Client: Which surface of the target does this minibinder cover?

Consultant: A mostly helical patch near the N-terminus of a phospholipase D from Hahella, where hydrophobic side chains lie among polar and acidic ones. All structures and binding changes here are computed predictions, unconfirmed by measurement.

Client: The target sequence is: MQLNQLTFFLQQTLTDERFDNAEKQALLAMLETLQPDQVRFMRNRAFELTRPLIVNGGDEALRALKWLERVIKALDSGEEESNLTRAYFSPGEQCRRAIIERIRNAQSSLQICVFTISDDKIADEIINAHRRGLNIRIITDNDKSFDRGSDIDRFKEAGISVKMDDEPHHMHHKFALIDDGLLIHGSFNWTRSATTYNQENIVITDHPGLIREFSGEFAKLWRTFTD

The 86-residue starting binder is: MSEETKEAYEFFENLFDGVGRRYDSAVNDPKLKEEPDAGLKFVIKMFATWIAQNSDKATDEDKEIGQELIDEQLKSVKEMDKERNQ

Modelled complex:
């Protein structure tokens, strides 16, 4: 029973008028342990605390509304984080469409570690991302990469950095990191057969711990494999 | 220690633990890395404010316990910053 302390927290952040990153981090720490009823209480309480300040009008009302907006966005952000982790399945277009959408929306980098890449629709989007100026690194399997006119050839001709597994045992991963903020992982090779015929899955997530772990594995493999 | 004071101290102890655990994430976040202990510092300030506002309801022993918790968190902040800056 901590409703008085939840109100006190809100009052302290309102007095400061800023609800800055420090206060947001404290709220996010509380949200990890709060029950849904307590979160609803905080949401309602934020409006109750703001209402008398609105009556005063002017700059005080504007500052109170900015504070309220920031608090409500922070309270809602936990729900948005859970919505950013989704599974997709094949056969069908779900996996391919989801991969293409994230590549199209990418802002800075692609780190792709996928055993087989041969779907021209996905390859086109990787090349388009390169032309947009993204930093792209690809690790793939050596055994399939020497076919003339292959998508791997197309990546190299476009100037994309590609490294291949030349070890006796296969690199069999199927993951990608986008902007160091999303992880795509699953059973799905980036092939037409994975879309059309095979029963595959991917998960797309923004989980910081998993992104760190897979980023470390990508960096390790990148240092290990030769051009 | 009154039930109200005990509930408040438990709230702040849990909150200190929560912001402390988020320190490792903050050192790697571009928005927070200049001051990754900012959340912990805010909670320290908030707890000190609560103690001051409720001082007439607290025994001297309660106030001593509260100050010890603050000192412990301040020591933790100093140790974390020292290790990061080495």
């Amino acid at each position: 029973m901590q409703l008085n302390q939840l109100t006190f927290f809100l009052q302290q952040t309102l007095t400061d008028e800023r609800f800055d990153n420090a206060e947001k981090q404290a709220l996010l720490a509380m949200l990890e342990t709060l029950q849904p009823d307590q979160v609803r209480f905080m949401r309602n309480r934020a409006f109750e605390l703001t209402r008398p300040l609105i009556v005063n009008g002017g700059d005080e009302a504007l500052r109170a509304l900015k504070w309220l907006e920031r608090v409500i966005k922070a309270l809602d952000s936990g729900e948005e984080e859970s919505n950013l982790t989704r599974a997709y399945f094949s056969p069908g277009e779900q996996c391919r469409r989801a991969i293409i959408e994230r590549i199209r929306n990418a802002q800075s980098s692609l780190q792709i570690c996928v055993f087989t890449i041969s779907d021209d629709k996905i390859a086109d989007e990787i090349i388009n991302a390169h032309r947009r100026g993204l930093n792209i690194r690809i690790i793939t399997d050596n055994d399939k990469s020497f076919d003339r006119g292959s998508d791997i050839d197309r990546f190299k001709e476009a100037g994309i950095s590609v490294k291949m597994d030349d070890e006796p045992h296969h690199m069999h991963h199927k993951f990608a990191l986008i902007d160091d903020g999303l992880l795509i992982h699953g059973s799905f090779n980036w092939t037409r057969s994975a879309t059309t015929y095979n029963q595959e899955n991917i998960v797309i997530t923004d989980h910081p711990g998993l992104i760190r772990e897979f980023s470390g594995e990508f960096a390790k493999l990148w240092r290990t494999f030769t051009d | 220690m009154s039930e109200e004071t005990k509930e408040a101290y438990e709230f702040f102890e849990n909150l200190f633990d929560g912001v402390g655990r988020r320190y490792d994430s903050a050192v790697n976040d571009p928005k927070l890395k200049e001051e990754p202990d900012a959340g912990l510092k805010f909670v320290i300030k908030m707890f000190a404010t609560w103690i001051a506002q409720n001082s007439d309801k607290a025994t001297d022993e309660d106030k001593e316990i509260g100050q010890e918790l603050i000192d412990e968190q301040l020591k933790s902040v100093k140790e974390m910053d020292k290790e990061r800056n080495q």

Binder Gly39, in helix 2, only grazes target Ala22. If we make G39A, do we lose affinity?

Consultant: No, we are predicted to gain it. Ala39 rests against target Ala22. Its methyl group probably fills a small gap, and alanine also favors a helix more than glycine does. This mutant becomes the parent sequence, the basis for further replacements and comparisons.

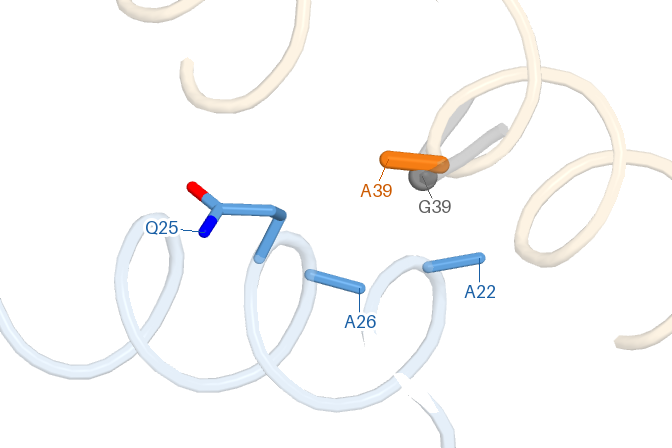
G39A near target Ala22, Gln25 and Ala26, with the old residue gray, the new one orange and target residues blue. Throughout, dashed lines are the polar contacts of just the one model drawn; only those that persist from model to model count as bonds in the text.

Client: Binder Gly18, in helix 1, just brushes target Ala29. Would the binder bind better or worse after G18Y?

Consultant: Far worse, according to the prediction. No reliable bound arrangement emerges, so there are no new contacts to interpret. The helices may pass too closely here to admit an aromatic ring.

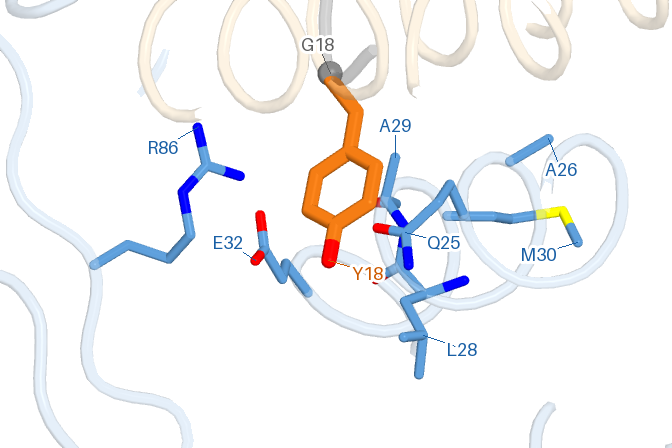
G18Y laid onto the parent's pose, near target residues including Ala26, Ala29 and Met30.

Client: Binder Glu83, in helix 3, has no lasting contact with the target. Does E83D make the association less stable?

Consultant: Yes, the modelled association becomes far less stable, and the binder cannot be placed with confidence. The contacts don't explain this. Aspartate suits helices less well than glutamate, but that is only a possible contributor.

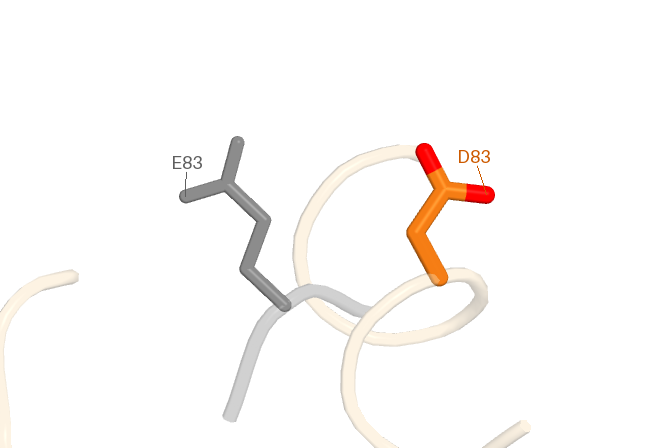
E83D laid onto the parent's pose, with no target residue close enough to draw.

Client: Binder Pro36, in helix 2, makes no consistent target contact either. Is the P36L mutant going to bind worse?

Consultant: No, it is expected to bind better. Leu36 lies against target Gln25. Elsewhere, binder Glu35 gains a hydrogen bond to target Asn21 and binder Leu15 reaches target Ala29, while binder Arg22 loses its hydrogen bond to target Gln25. Removing proline's backbone constraint may let the neighboring residues settle more favorably. P36L joins G39A in the parent sequence.

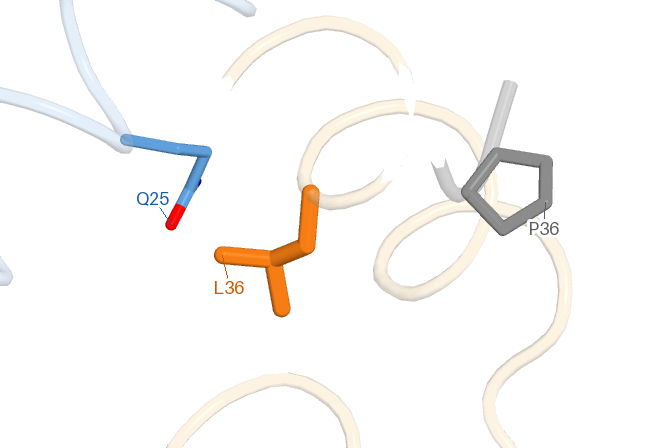
P36L beside target Gln25, with the old binder laid onto the new pose.

Client: Binder Phe42, in helix 2, nestles among target Phe9, Gln12, Thr13, Glu23 and Ala26. Assess whether F42N damages binding.

Consultant: It does; predicted binding suffers. Asn42 only skims target Asp20, Ala22 and Glu23, and binder Met46 loses contact with target Phe8. A small polar amide probably cannot fill the space the ring occupies. Phe42 stays.

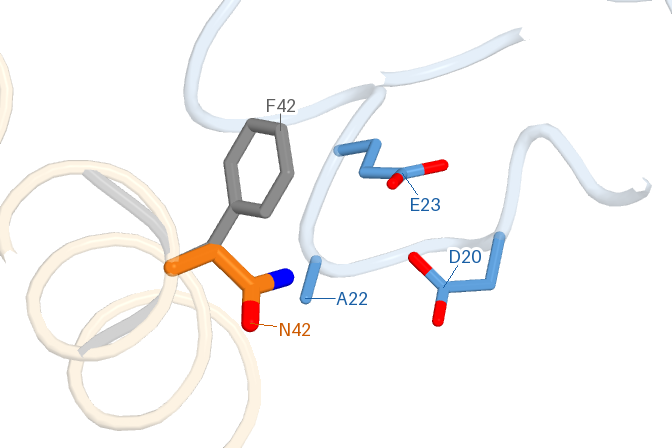
F42N near target Asp20, Ala22 and Glu23, with the old binder laid onto the new pose.

Client: Binder Thr49, also in helix 2, leans on target Phe8. Would T49Q tighten or loosen the grip?

Consultant: Likely neither, going by the prediction. Gln49 makes only glancing contact with target Phe8 and Gln12, which suggests that threonine's particular fit contributes little. The parent sequence is unchanged.

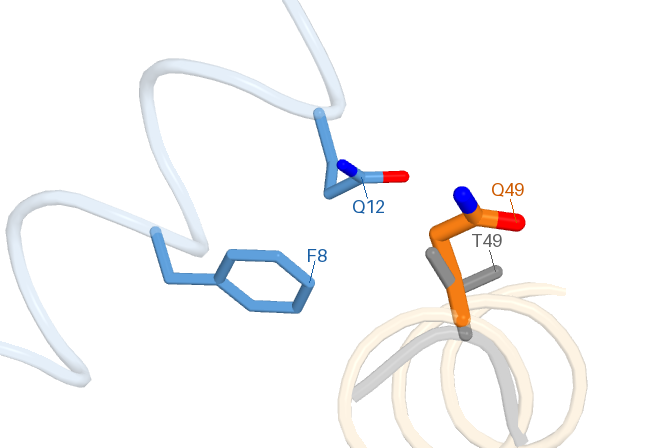
T49Q beside target Phe8 and Gln12.

Client: Binder Phe11, in helix 1, sits against target Gln2, Gln5 and Met30. If we make F11H, do we lose affinity?

Consultant: Yes, computed affinity falls sharply. The binder adopts a different pose, with His11 touching target Leu65 and Lys66 and hydrogen bonding to target Glu69. Histidine is smaller and more polar, so it probably cannot replace phenylalanine as a hydrophobic anchor at the original site.

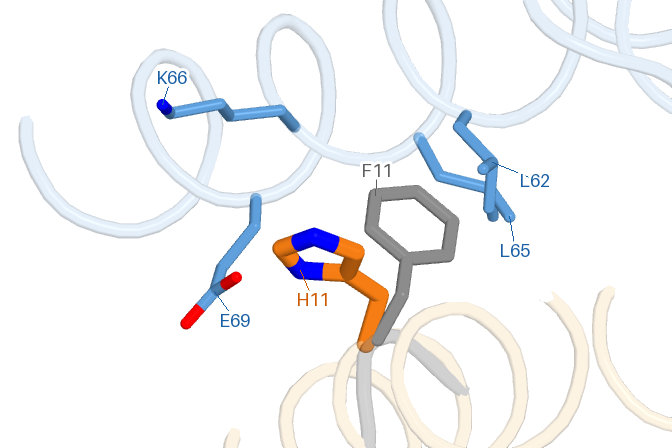
F11H near target Leu62, Leu65, Lys66 and Glu69, with the old binder laid onto the new pose.

Client: In the parent sequence, Ala39 now touches target Ala22, Gln25 and Ala26. Would the binder bind better or worse after A39R?

Consultant: Much worse, the prediction says, and it yields no trustworthy pose. A space that suits a methyl group is probably too tight for a long, charged side chain.

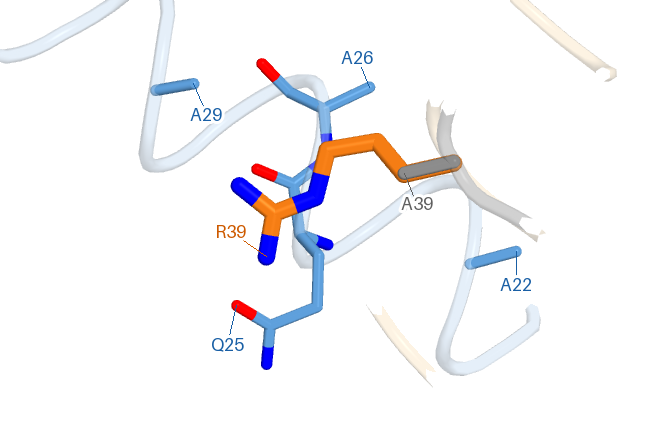
A39R laid onto the parent's pose, near target Ala22, Gln25, Ala26 and Ala29.

Client: Binder Arg22, in helix 1, lies along target Leu28, Ala29 and Glu32, forming a salt bridge with that glutamate. Does R22H make the association less stable?

Consultant: Yes, it is predicted to become far less stable. His22 still touches target Ala29 and Glu32, but a hydrogen bond replaces the salt bridge and the contact with target Leu28 disappears. Binder Leu15 also loses target Ala29, and binder Leu32 loses target Gln25. Arginine's reach and positive charge probably both matter, and histidine is shorter and mostly neutral.

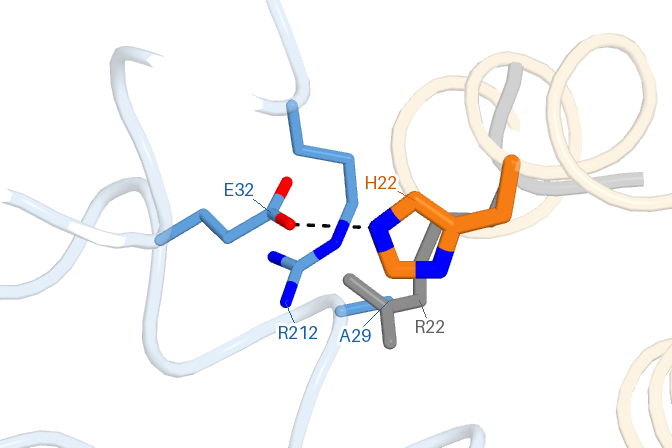
R22H near target Ala29, Glu32 and Arg212, with the old binder laid onto the new pose.

Client: Binder Glu35, in helix 2, hydrogen bonds to target Asn21 and Gln25. Is the E35Q mutant going to bind worse?

Consultant: Yes, worse, as modelled. Gln35 keeps the bond to target Gln25 and touches target Asn21 without bonding to it. Binder Arg22 regains a hydrogen bond to target Gln25 but fits less closely against target Glu32, and binder Leu15 loses target Ala29. The charged carboxylate is probably the better acceptor for the two target amides.

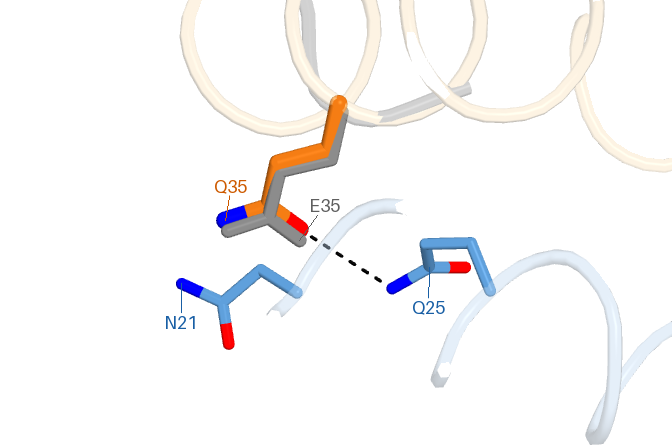
E35Q beside target Asn21 and Gln25.

Client: Return to binder Ala39, tucked against target Ala22, Gln25 and Ala26. Assess whether A39F damages binding.

Consultant: It does; predicted binding suffers badly, and no convincing complex forms. Since a hydrophobic ring fails as charged arginine does, size is the likely problem. Alanine seems to fill a gap that glycine leaves open and bulky residues overcrowd.

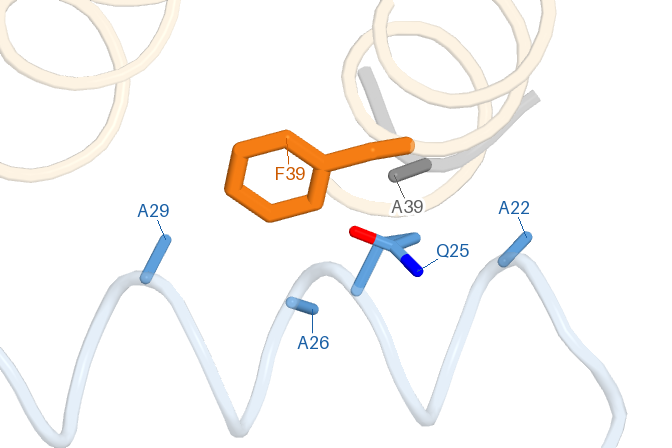
A39F near target Ala22, Gln25, Ala26 and Ala29.

Client: Binder Leu36 rests on target Gln25. Would L36S tighten or loosen the grip?

Consultant: Neither is expected. Ser36 has no persistent target contact, and binder Arg22 trades its close fit against target Glu32 for a hydrogen bond to target Gln25. Leucine's contact therefore looks dispensable, suggesting that the benefit of P36L comes mainly from removing proline. The parent sequence keeps Leu36.

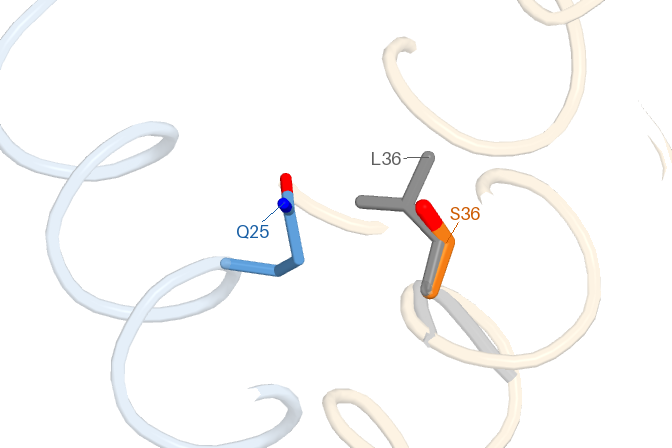
L36S beside target Gln25.

Client: Binder Arg21, in helix 1, also forms a salt bridge with target Glu32. If we make R21K, do we lose affinity?

Consultant: No, predicted affinity is kept, although Lys21 makes no sustained contact with the target. This bridge seems to add little, perhaps because binder Arg22 already pairs with the same glutamate. Arg21 stays.

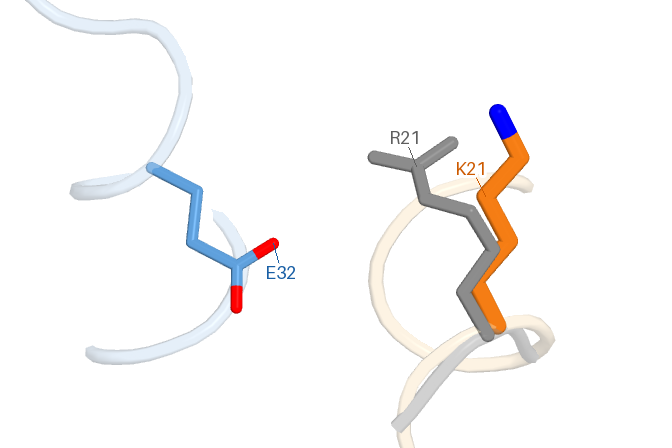
R21K near target Glu32.

Client: Binder Glu4, early in helix 1, scarcely reaches target Gln5. Would the binder bind better or worse after E4W?

Consultant: Neither, the computed binding is similar. Trp4 only brushes target Asn4, while binder Glu7 gains contact with target Gln2, including a hydrogen bond to its backbone. At the rim of the interface, the large ring probably buries too little surface to help. The replacement is not carried forward.

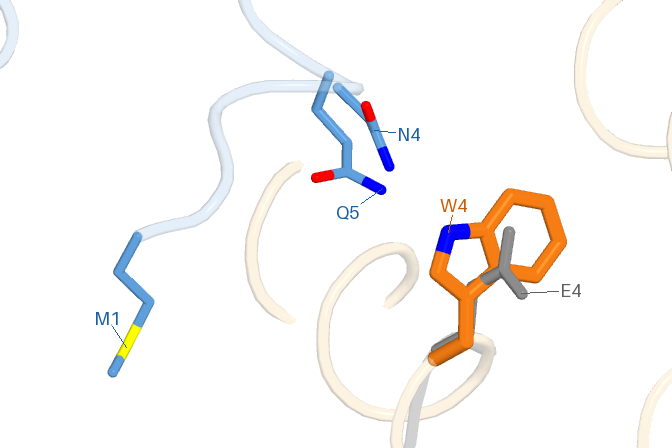
E4W near target Met1, Asn4 and Gln5.

Client: Binder Leu15, in helix 1, fits against target Phe9, Ala29 and Met30. Does L15Y make the association less stable?

Consultant: Yes, the predicted association becomes less stable. Tyr15 touches target Phe9, Ala26 and Met30 and hydrogen bonds to the backbone of that alanine. However, binder Ala8, Ala39 and Met46 lose contact with target Gln5, Ala22 and Gln12, respectively. The larger ring may wedge the surfaces apart, costing more than the new bond returns.

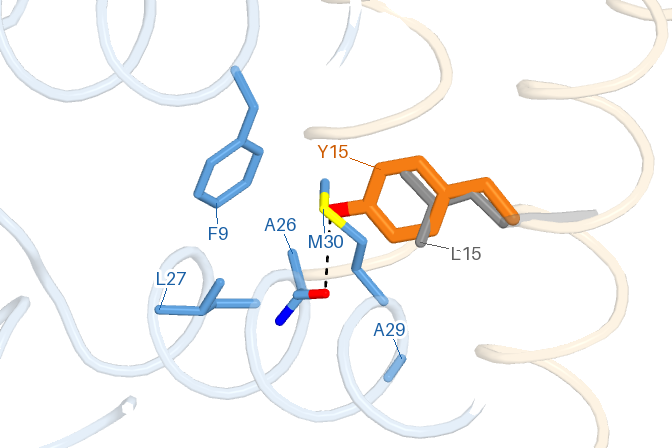
L15Y near target Phe9, Ala26, Leu27, Ala29 and Met30, with the old binder laid onto the new pose.

Client: Which design ranks highest overall?

Consultant: G39A+P36L, which is predicted to bind far better than the starting binder. Its sequence is: MSEETKEAYEFFENLFDGVGRRYDSAVNDPKLKEELDAALKFVIKMFATWIAQNSDKATDEDKEIGQELIDEQLKSVKEMDKERNQ

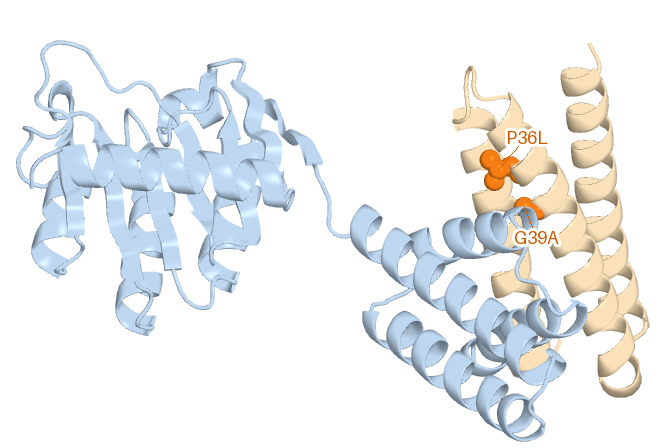
The whole final complex, with the target pale blue, the binder pale orange and the G39A+P36L side chains as orange spheres.

Client: What does this target want from a binder?

Consultant: The predictions favor a hydrophobic core on binder helices 1 and 2: Phe11 against target Met30, Leu15 against target Phe9 and Met30, and Phe42 against target Phe9 and Ala26. Binder Phe12, Met46 and Trp50 cover target Phe8, though no mutant tests them.

Around that core, they favor alanine at binder position 39, a long, positive Arg22 facing target Glu32, and an acidic Glu35 facing target Asn21 and Gln25. Leucine and serine serve about equally at binder position 36, and positions 4, 21 and 49 each tolerate the one replacement tried.

On the binder, they disfavor bulky residues at 18 and 39, smaller polar ones at 11 and 42, tyrosine at 15, proline at 36, and loss of charge at 22 or 35. They also disfavor aspartate at 83, so even a conservative replacement away from the interface needs checking.